Side-chain changes in a minibinder against a Hahella DUF309 protein

The target is a DUF309 domain-containing protein from Hahella.

Target sequence: MRFLCPTHEEWYSLQPEEELVNNWMHWMHLSGCYYQNSQWNRALPYIGSSFDLARLLLSRQGEERKTAITLLTLSGIYLSNVFHHMGDEVESNKVLNIACEYLARFSEPATNSSVMQCMSCLSDTRAHDMFVAHHLNMPLARRSSSQATH

Starting binder sequence: MSDQELIKSYLKKTLKYLKENKEKFPPKFDEKYYKVLEMIEKIINAKEIDEDELYELFTAIMRLQIYSALSQ

Predicted structure:
Amino acid sequence: MRFLCPTHEEWYSLQPEEELVNNWMHWMHLSGCYYQNSQWNRALPYIGSSFDLARLLLSRQGEERKTAITLLTLSGIYLSNVFHHMGDEVESNKVLNIACEYLARFSEPATNSSVMQCMSCLSDTRAHDMFVAHHLNMPLARRSSSQATH
Amino acid sequence: MSDQELIKSYLKKTLKYLKENKEKFPPKFDEKYYKVLEMIEKIINAKEIDEDELYELFTAIMRLQIYSALSQ
Repeated sequence: MRFLCPTHEEWYSLQPEEELVNNWMHWMHLSGCYYQNSQWNRALPYIGSSFDLARLLLSRQGEERKTAITLLTLSGIYLSNVFHHMGDEVESNKVLNIACEYLARFSEPATNSSVMQCMSCLSDTRAHDMFVAHHLNMPLARRSSSQATH
Repeated sequence: MSDQELIKSYLKKTLKYLKENKEKFPPKFDEKYYKVLEMIEKIINAKEIDEDELYELFTAIMRLQIYSALSQ
């Protein structure tokens, strides 16, 4: 899955890391405006673009690489949650797997502890609420077990 | 509900959260914390939301929250 088009992805690949972090933060807040009102379709492109941006930031392995681990995990959790609420469990699970694969690919000794913590969180949906609450005030919309069977 | 109403509703909730959870932010973030509160109030009370001010605010809020959490 990809939300940033190739042209935008190329443009961001040439920007300073601070620009990527700033845009991740801006897009996640915009998505929050829609997300808190259950407007999943409107939130999706912003969260998805943030997820793509966090992957790009992590792949740089630069000064913001520890930040990128957290940003990727946060946007992955929200993106997976949005797909769940849209009834797309396949994409919901796929997001979590992609985030884990990216974290593992770019793990290094200085970040290994953070990577392992985030991968453990991504693998256990029951841990998502605590992880989000530790970093942000945008609570996850409750998962409905009946939505998976509807 | 308009996008401006959604944004202001979101910011009102954020303002309430920040005021109620001051203790989550280490003292070295006090200047940023109070600046963020001031910026939120300005935008909530504005007739129209200035997009450049909103970008600055959203970035400032998230930096406060994420870097405070990472510092602990």

All structures and binding effects described here were computed, not measured.

Step 1. Q65S, in the binder's third helix, sharply reduced predicted binding and was dropped. Gln65 had packed against the target's Leu136 and hydrogen-bonded to Asn137. Serine kept the bond but lost the packing, while binder Ile66 and Tyr67 lost target Leu71 and Thr67. In this setting, the longer side chain may have helped seat the helix.

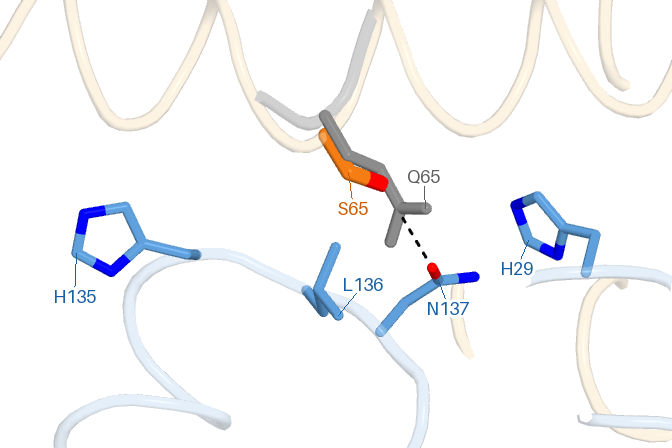
Q65S near target His135, Leu136 and Asn137, with the old side chain gray, the new one orange and target residues blue. The close-ups each come from a single predicted structure, whose polar contacts are dashed; the description keeps to bonds found in a majority of the models.

Step 2. With Y17F in the first helix and F58W and T59S in the third, the design scored far below the start. Phe17 still lay against target Asn137, the bulkier Trp58 traded Leu30 for Cys33, and Ser59 hydrogen-bonded to Asn22 instead of packing on it. No single change could be blamed, and none was kept.

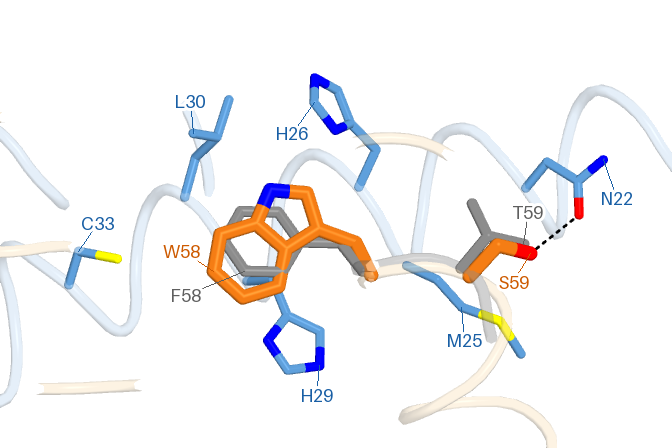
F58W and T59S beside target Asn22, His26, His29, Leu30 and Cys33.

Step 3. R63F, in the third helix, caused a large decrease in predicted affinity. Arg63 had hydrogen-bonded to the target's Asn22 and rested on Met25. The rigid ring could not make that bond and only grazed Met25, suggesting that a long, flexible, polar side chain fitted better. Arginine stayed.

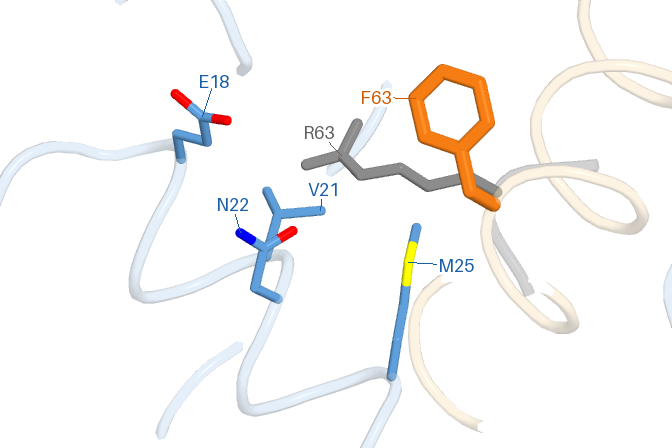
R63F near target Asn22 and Met25.

Step 4. Y55F, also in the third helix, improved predicted binding, and this design became the current lead. Either ring packed against target His26, so the hydroxyl appeared dispensable. Binder Phe58 gained target Cys33 and Gln65 added a bond to the Asn137 backbone, although Tyr10 lost its bond to His29. A small repositioning may explain the gain.

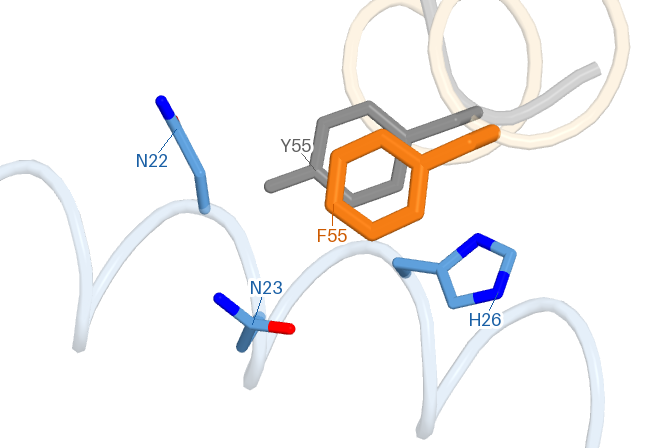
Y55F beside target Asn22, Asn23 and His26.

Step 5. Q65S, now made alongside Phe55, scored far below the current lead. Glutamine had packed on target Leu136 and bonded to both the side chain and backbone of Asn137. Serine, apparently too short to replace these contacts, merely brushed His135. The change was discarded.

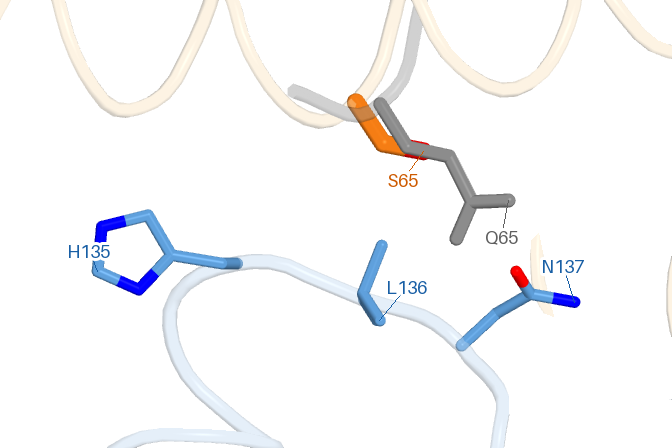
Q65S beside the target's His135, Leu136 and Asn137.

Step 6. L6I and K13M in the first helix, together with F55M, made the modelled interface deteriorate badly. Ile6 met target Cys33 instead of Tyr34 and Asn37, and binder Asp3 lost its hydrogen bond to Tyr34. Met13 remained peripheral and Met55 kept His26. Weaker anchoring around Tyr34 was one possible cause, and all three changes were dropped.

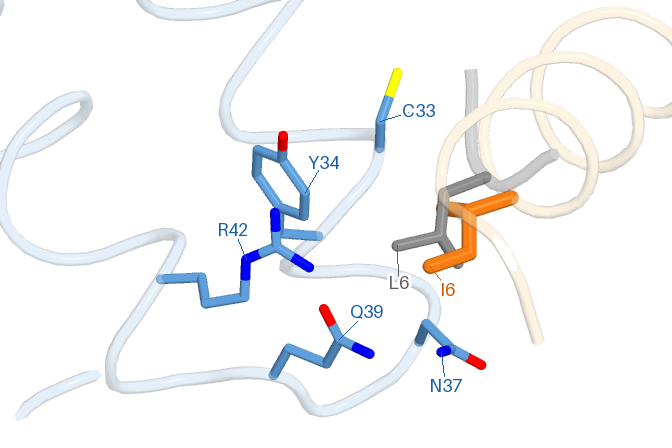
L6I near target Cys33, Tyr34 and Asn37.

Step 7. L6H and Y17L, with A69I in the third helix, greatly reduced predicted binding. His6 kept leucine's packing partners and added hydrogen bonds to target Asn37, Gln39 and the Cys33 backbone. Leu17 and Ile69 retained their neighbors, but binder Phe58 and Ile66 lost target Cys33 and Met25. Extra hydrogen bonds did not guarantee a better design, and the current lead stood.

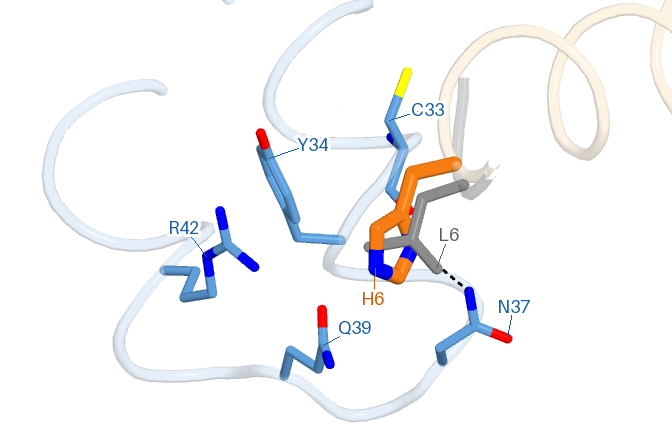
L6H among target Cys33, Tyr34, Asn37 and Gln39.

Step 8. After R63G, predicted affinity fell steeply, so arginine was retained. Glycine gave up the bond to target Asn22 and most of the contact with Met25, while binder Tyr67 lost Glu64 and Thr67. As with phenylalanine, the effects spread along the helix, which glycine's flexibility may also have destabilized.

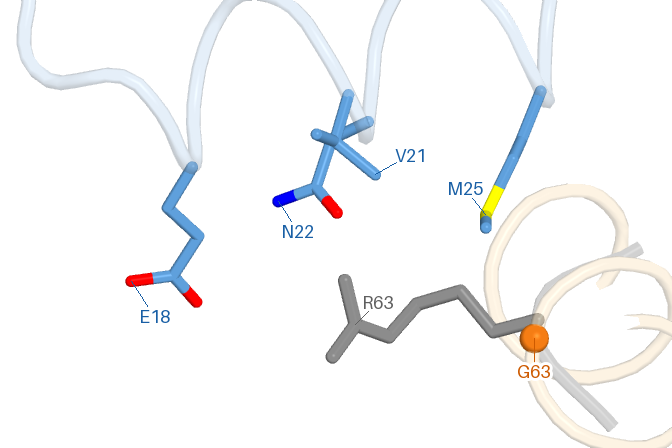
R63G near target Asn22 and Met25.

Step 9. Y10K in the first helix, with Q65A and I66Q in the third, scored far below the current lead and was rejected. The model could not place this binder reliably, leaving its contacts unknown. Tyr10 had covered target His29, Gly32, Cys33 and Gln36, and Ile66 had packed on Met25 and Leu136. Making both more polar while shortening Gln65 plausibly weakened both helices' grip.

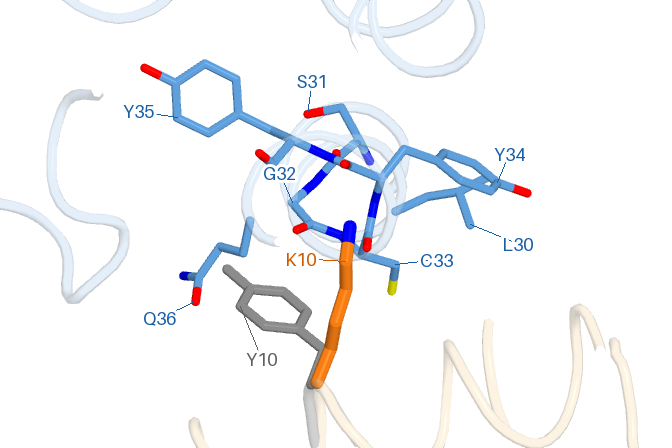
Y10K laid onto the earlier design's pose, near target Gly32, Cys33 and Gln36.

Step 10. Y17L, M62I and R63K together brought a large reduction in predicted binding. Lys63 preserved arginine's contacts and added a salt bridge to target Glu18, and Leu17 reached Pro139. However, the branched Ile62 lacked methionine's contact with Leu136, and binder Gln65 lost both bonds to Asn137. Those losses may have outweighed the gains, and the set was dropped.

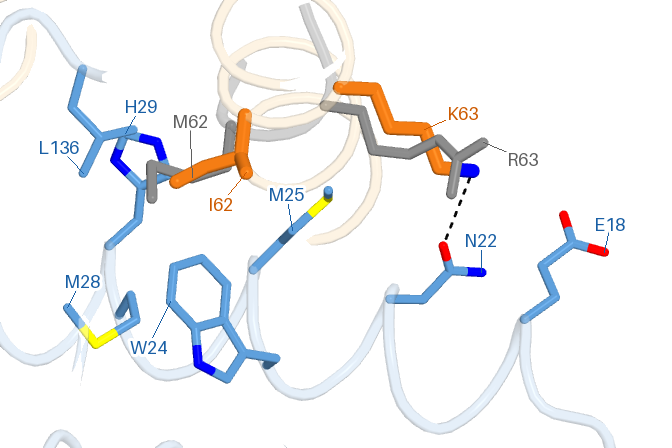
M62I and R63K near target Glu18, Asn22, Met25 and Leu136.

Step 11. With T59Q, the modelled interface deteriorated markedly, and threonine stayed. Glutamine kept the packing against target Asn22 and added a hydrogen bond to it, but binder Phe58, Gln65 and Ile66 each lost a contact. The longer side chain may have nudged the third helix out of place.

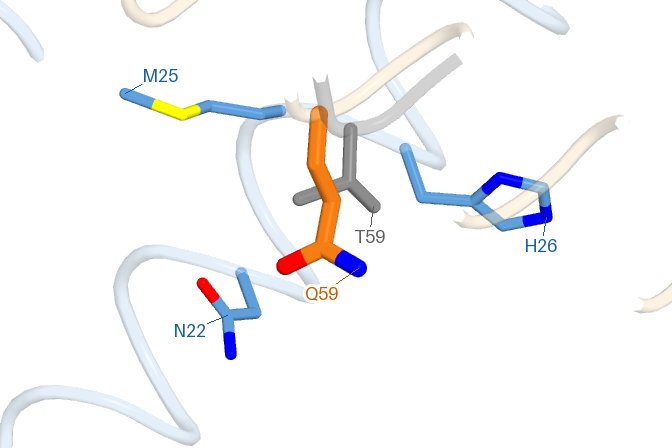
T59Q beside target Asn22, Met25 and His26.

Step 12. T59V, M62A and Q65S increased predicted affinity, and all three entered the current lead. Valine, a nonpolar counterpart of threonine, packed on target Met25 as well as Asn22. Ala62 kept Met25 but gave up Trp24, His29 and Leu136, and Ser65 touched the target only lightly. Binder Tyr10 regained its bond to His29 and reached Met138. Since Q65S alone had failed twice, its effect apparently depended on its neighbors. Smaller side chains may have let the helix settle differently, but no single change could be credited.

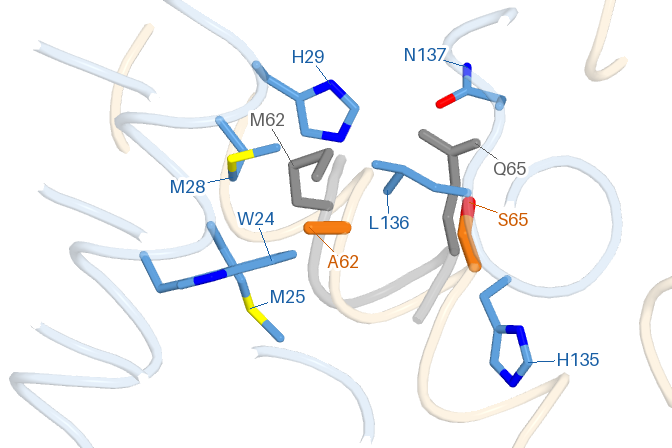
M62A and Q65S near target Trp24, Met25, His29, Leu136 and Asn137.

Step 13. Y10Q strongly reduced predicted binding and left the binder's position uncertain. Tyr10 had hydrogen-bonded to target His29 and packed against it, Gly32, Cys33, Gln36 and Met138. Glutamine can form hydrogen bonds but offers no broad aromatic face, which was probably what this patch needed. Tyrosine was kept.

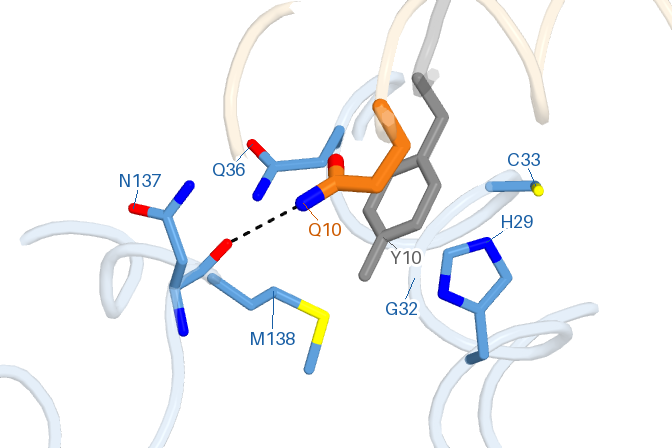
Y10Q among target His29, Gly32, Cys33, Gln36 and Met138.

Step 14. The combination of L6V, F55L and I61V scored far below the current lead, with no dependable binding arrangement, and was discarded. Each change trimmed a hydrophobic side chain that had touched the target: Leu6 at Tyr34 and Asn37, Phe55 at Asn22 and His26, and Ile61 at His29. The combined loss of packing may have been too great.

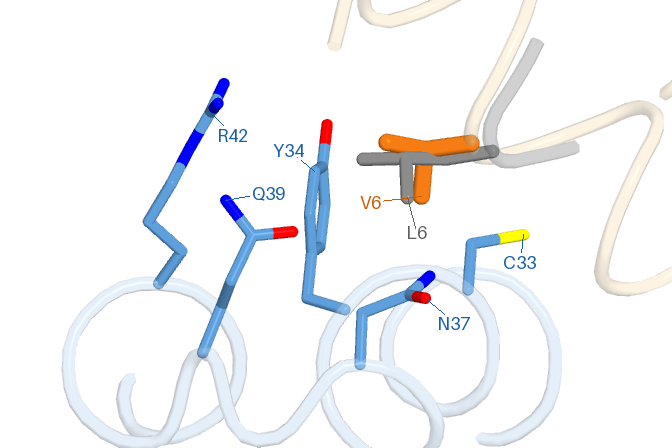
L6V near target Tyr34 and Asn37.

Step 15. For V59A, R63L and Y67F, predicted affinity decreased sharply and the modelled placement was doubtful. All three original residues had packed against the target's Met25, so altering them together may have dismantled the cluster around it. None of the changes was carried forward.

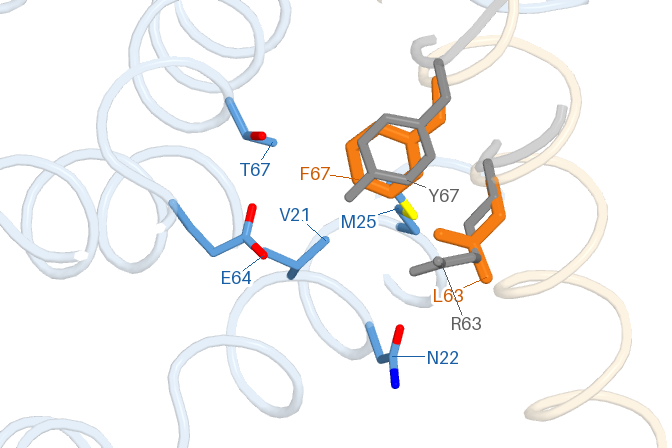
Y67F and R63L near target Asn22, Met25, Glu64 and Thr67.

Step 16. V59L alone reduced predicted binding by a wide margin, so valine remained. Leucine kept target Asn22 but lost Met25, and binder Phe55 parted from Asn22. Together with the glutamine result, this suggested that a compact side chain branching close to the backbone suited the site better than a longer one.

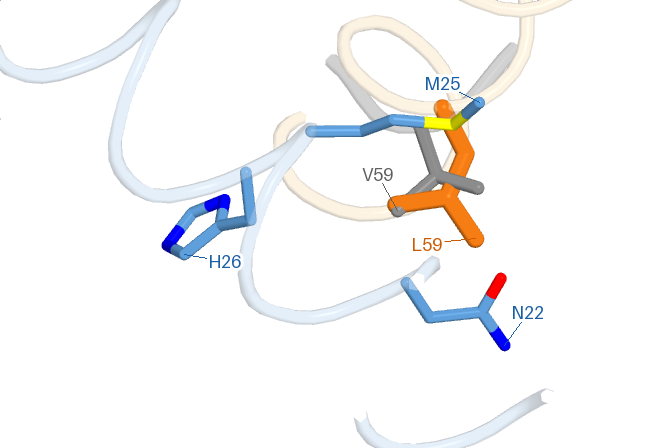
V59L beside target Asn22, Met25 and His26.

Step 17. K24R in the first helix, plus F55M and A69L, scored far below the current lead and was set aside. Lys24 had no stable partner, and arginine only skimmed target Ala133. Leu69 kept alanine's contacts with His134 and His135. Met55 held His26 but lost Asn22, and binder Asp3 stopped packing on Tyr34. These modest differences did not clearly explain so large a drop.

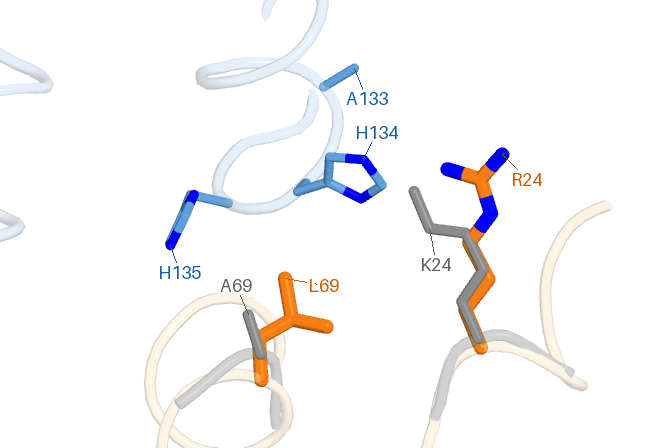
A69L and K24R near target Ala133, His134 and His135.

Step 18. With K13L, A62L and A69F, the modelled interface deteriorated severely, and no trustworthy pose emerged. Lys13 had hardly touched target Gln36, whereas Ala62 sat against Met25 and Ala69 against His134 and His135. Enlarging both alanines may have crowded the interface. The current lead was retained.

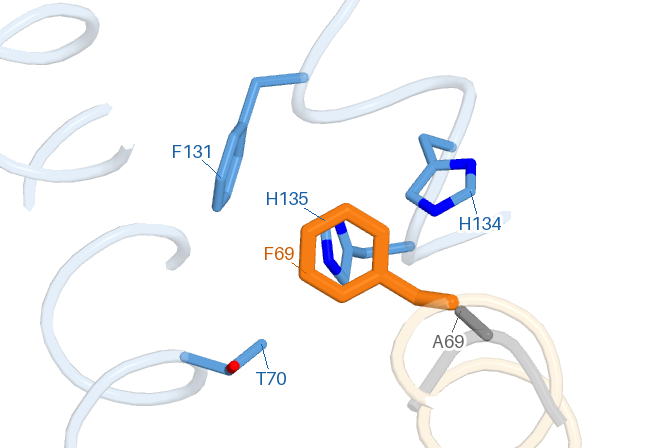
A69F laid onto the earlier design's pose, near target His134 and His135.

Step 19. R63N, S65G and L70F, all in the third helix, greatly decreased predicted affinity and were rejected. Asn63 still packed on target Met25, Gly65 made only faint contacts, and Phe70 met Thr70 more fully than leucine had. Binder Tyr67, however, lost Met25. That loss or glycine's low helix propensity may have contributed.

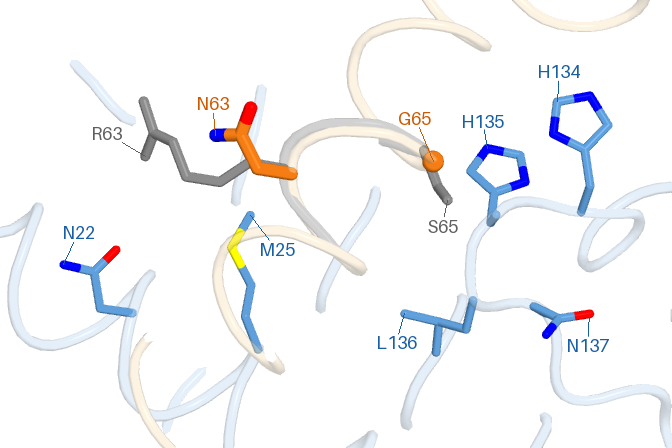
R63N and S65G near target Asn22, Met25, His134 and His135.

The best design was the one from step 12, carrying Y55F, T59V, M62A and Q65S. It scored far above the start, and its interface was modelled with confidence.

Final binder sequence: MSDQELIKSYLKKTLKYLKENKEKFPPKFDEKYYKVLEMIEKIINAKEIDEDELFELFVAIARLSIYSALSQ

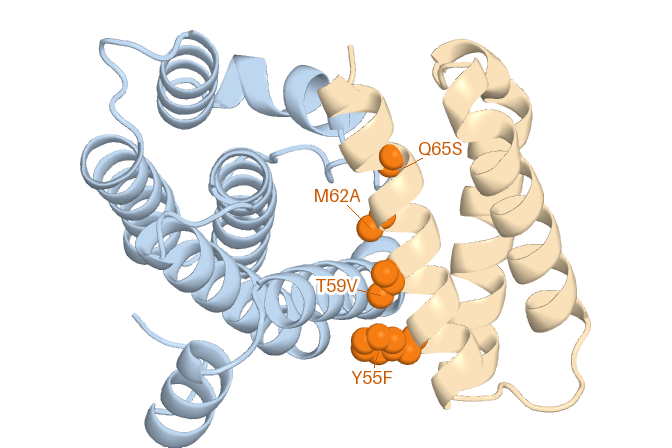
The final complex, with the target pale blue, the binder pale orange and the side chains that differ from the start as orange spheres.

Against this target, the predictions favor close, largely hydrophobic packing from two binder helices. On the first, they favor aromatic Tyr10 over the target's His29 to Gln36 patch, accompanied by Leu6 against Tyr34 and Asn37, and acidic Asp3 paired with Arg42. On the third, they favor Phe55 beside target His26, compact Val59 at Asn22 and Met25, and long Arg63 along Met25. Hydrophobic Phe58, Ile61 and Ile66 and aromatic Tyr67 complete that face, though none was tested alone.

Small residues at binder positions 62 and 65 were favored only as a set with Val59, and every design that enlarged Ala69 also carried other changes. The predictions argue against removing the ring at position 10, lengthening position 59, putting glycine or phenylalanine at 63, shortening Gln65 by itself, and adding polar contacts at the expense of existing packing.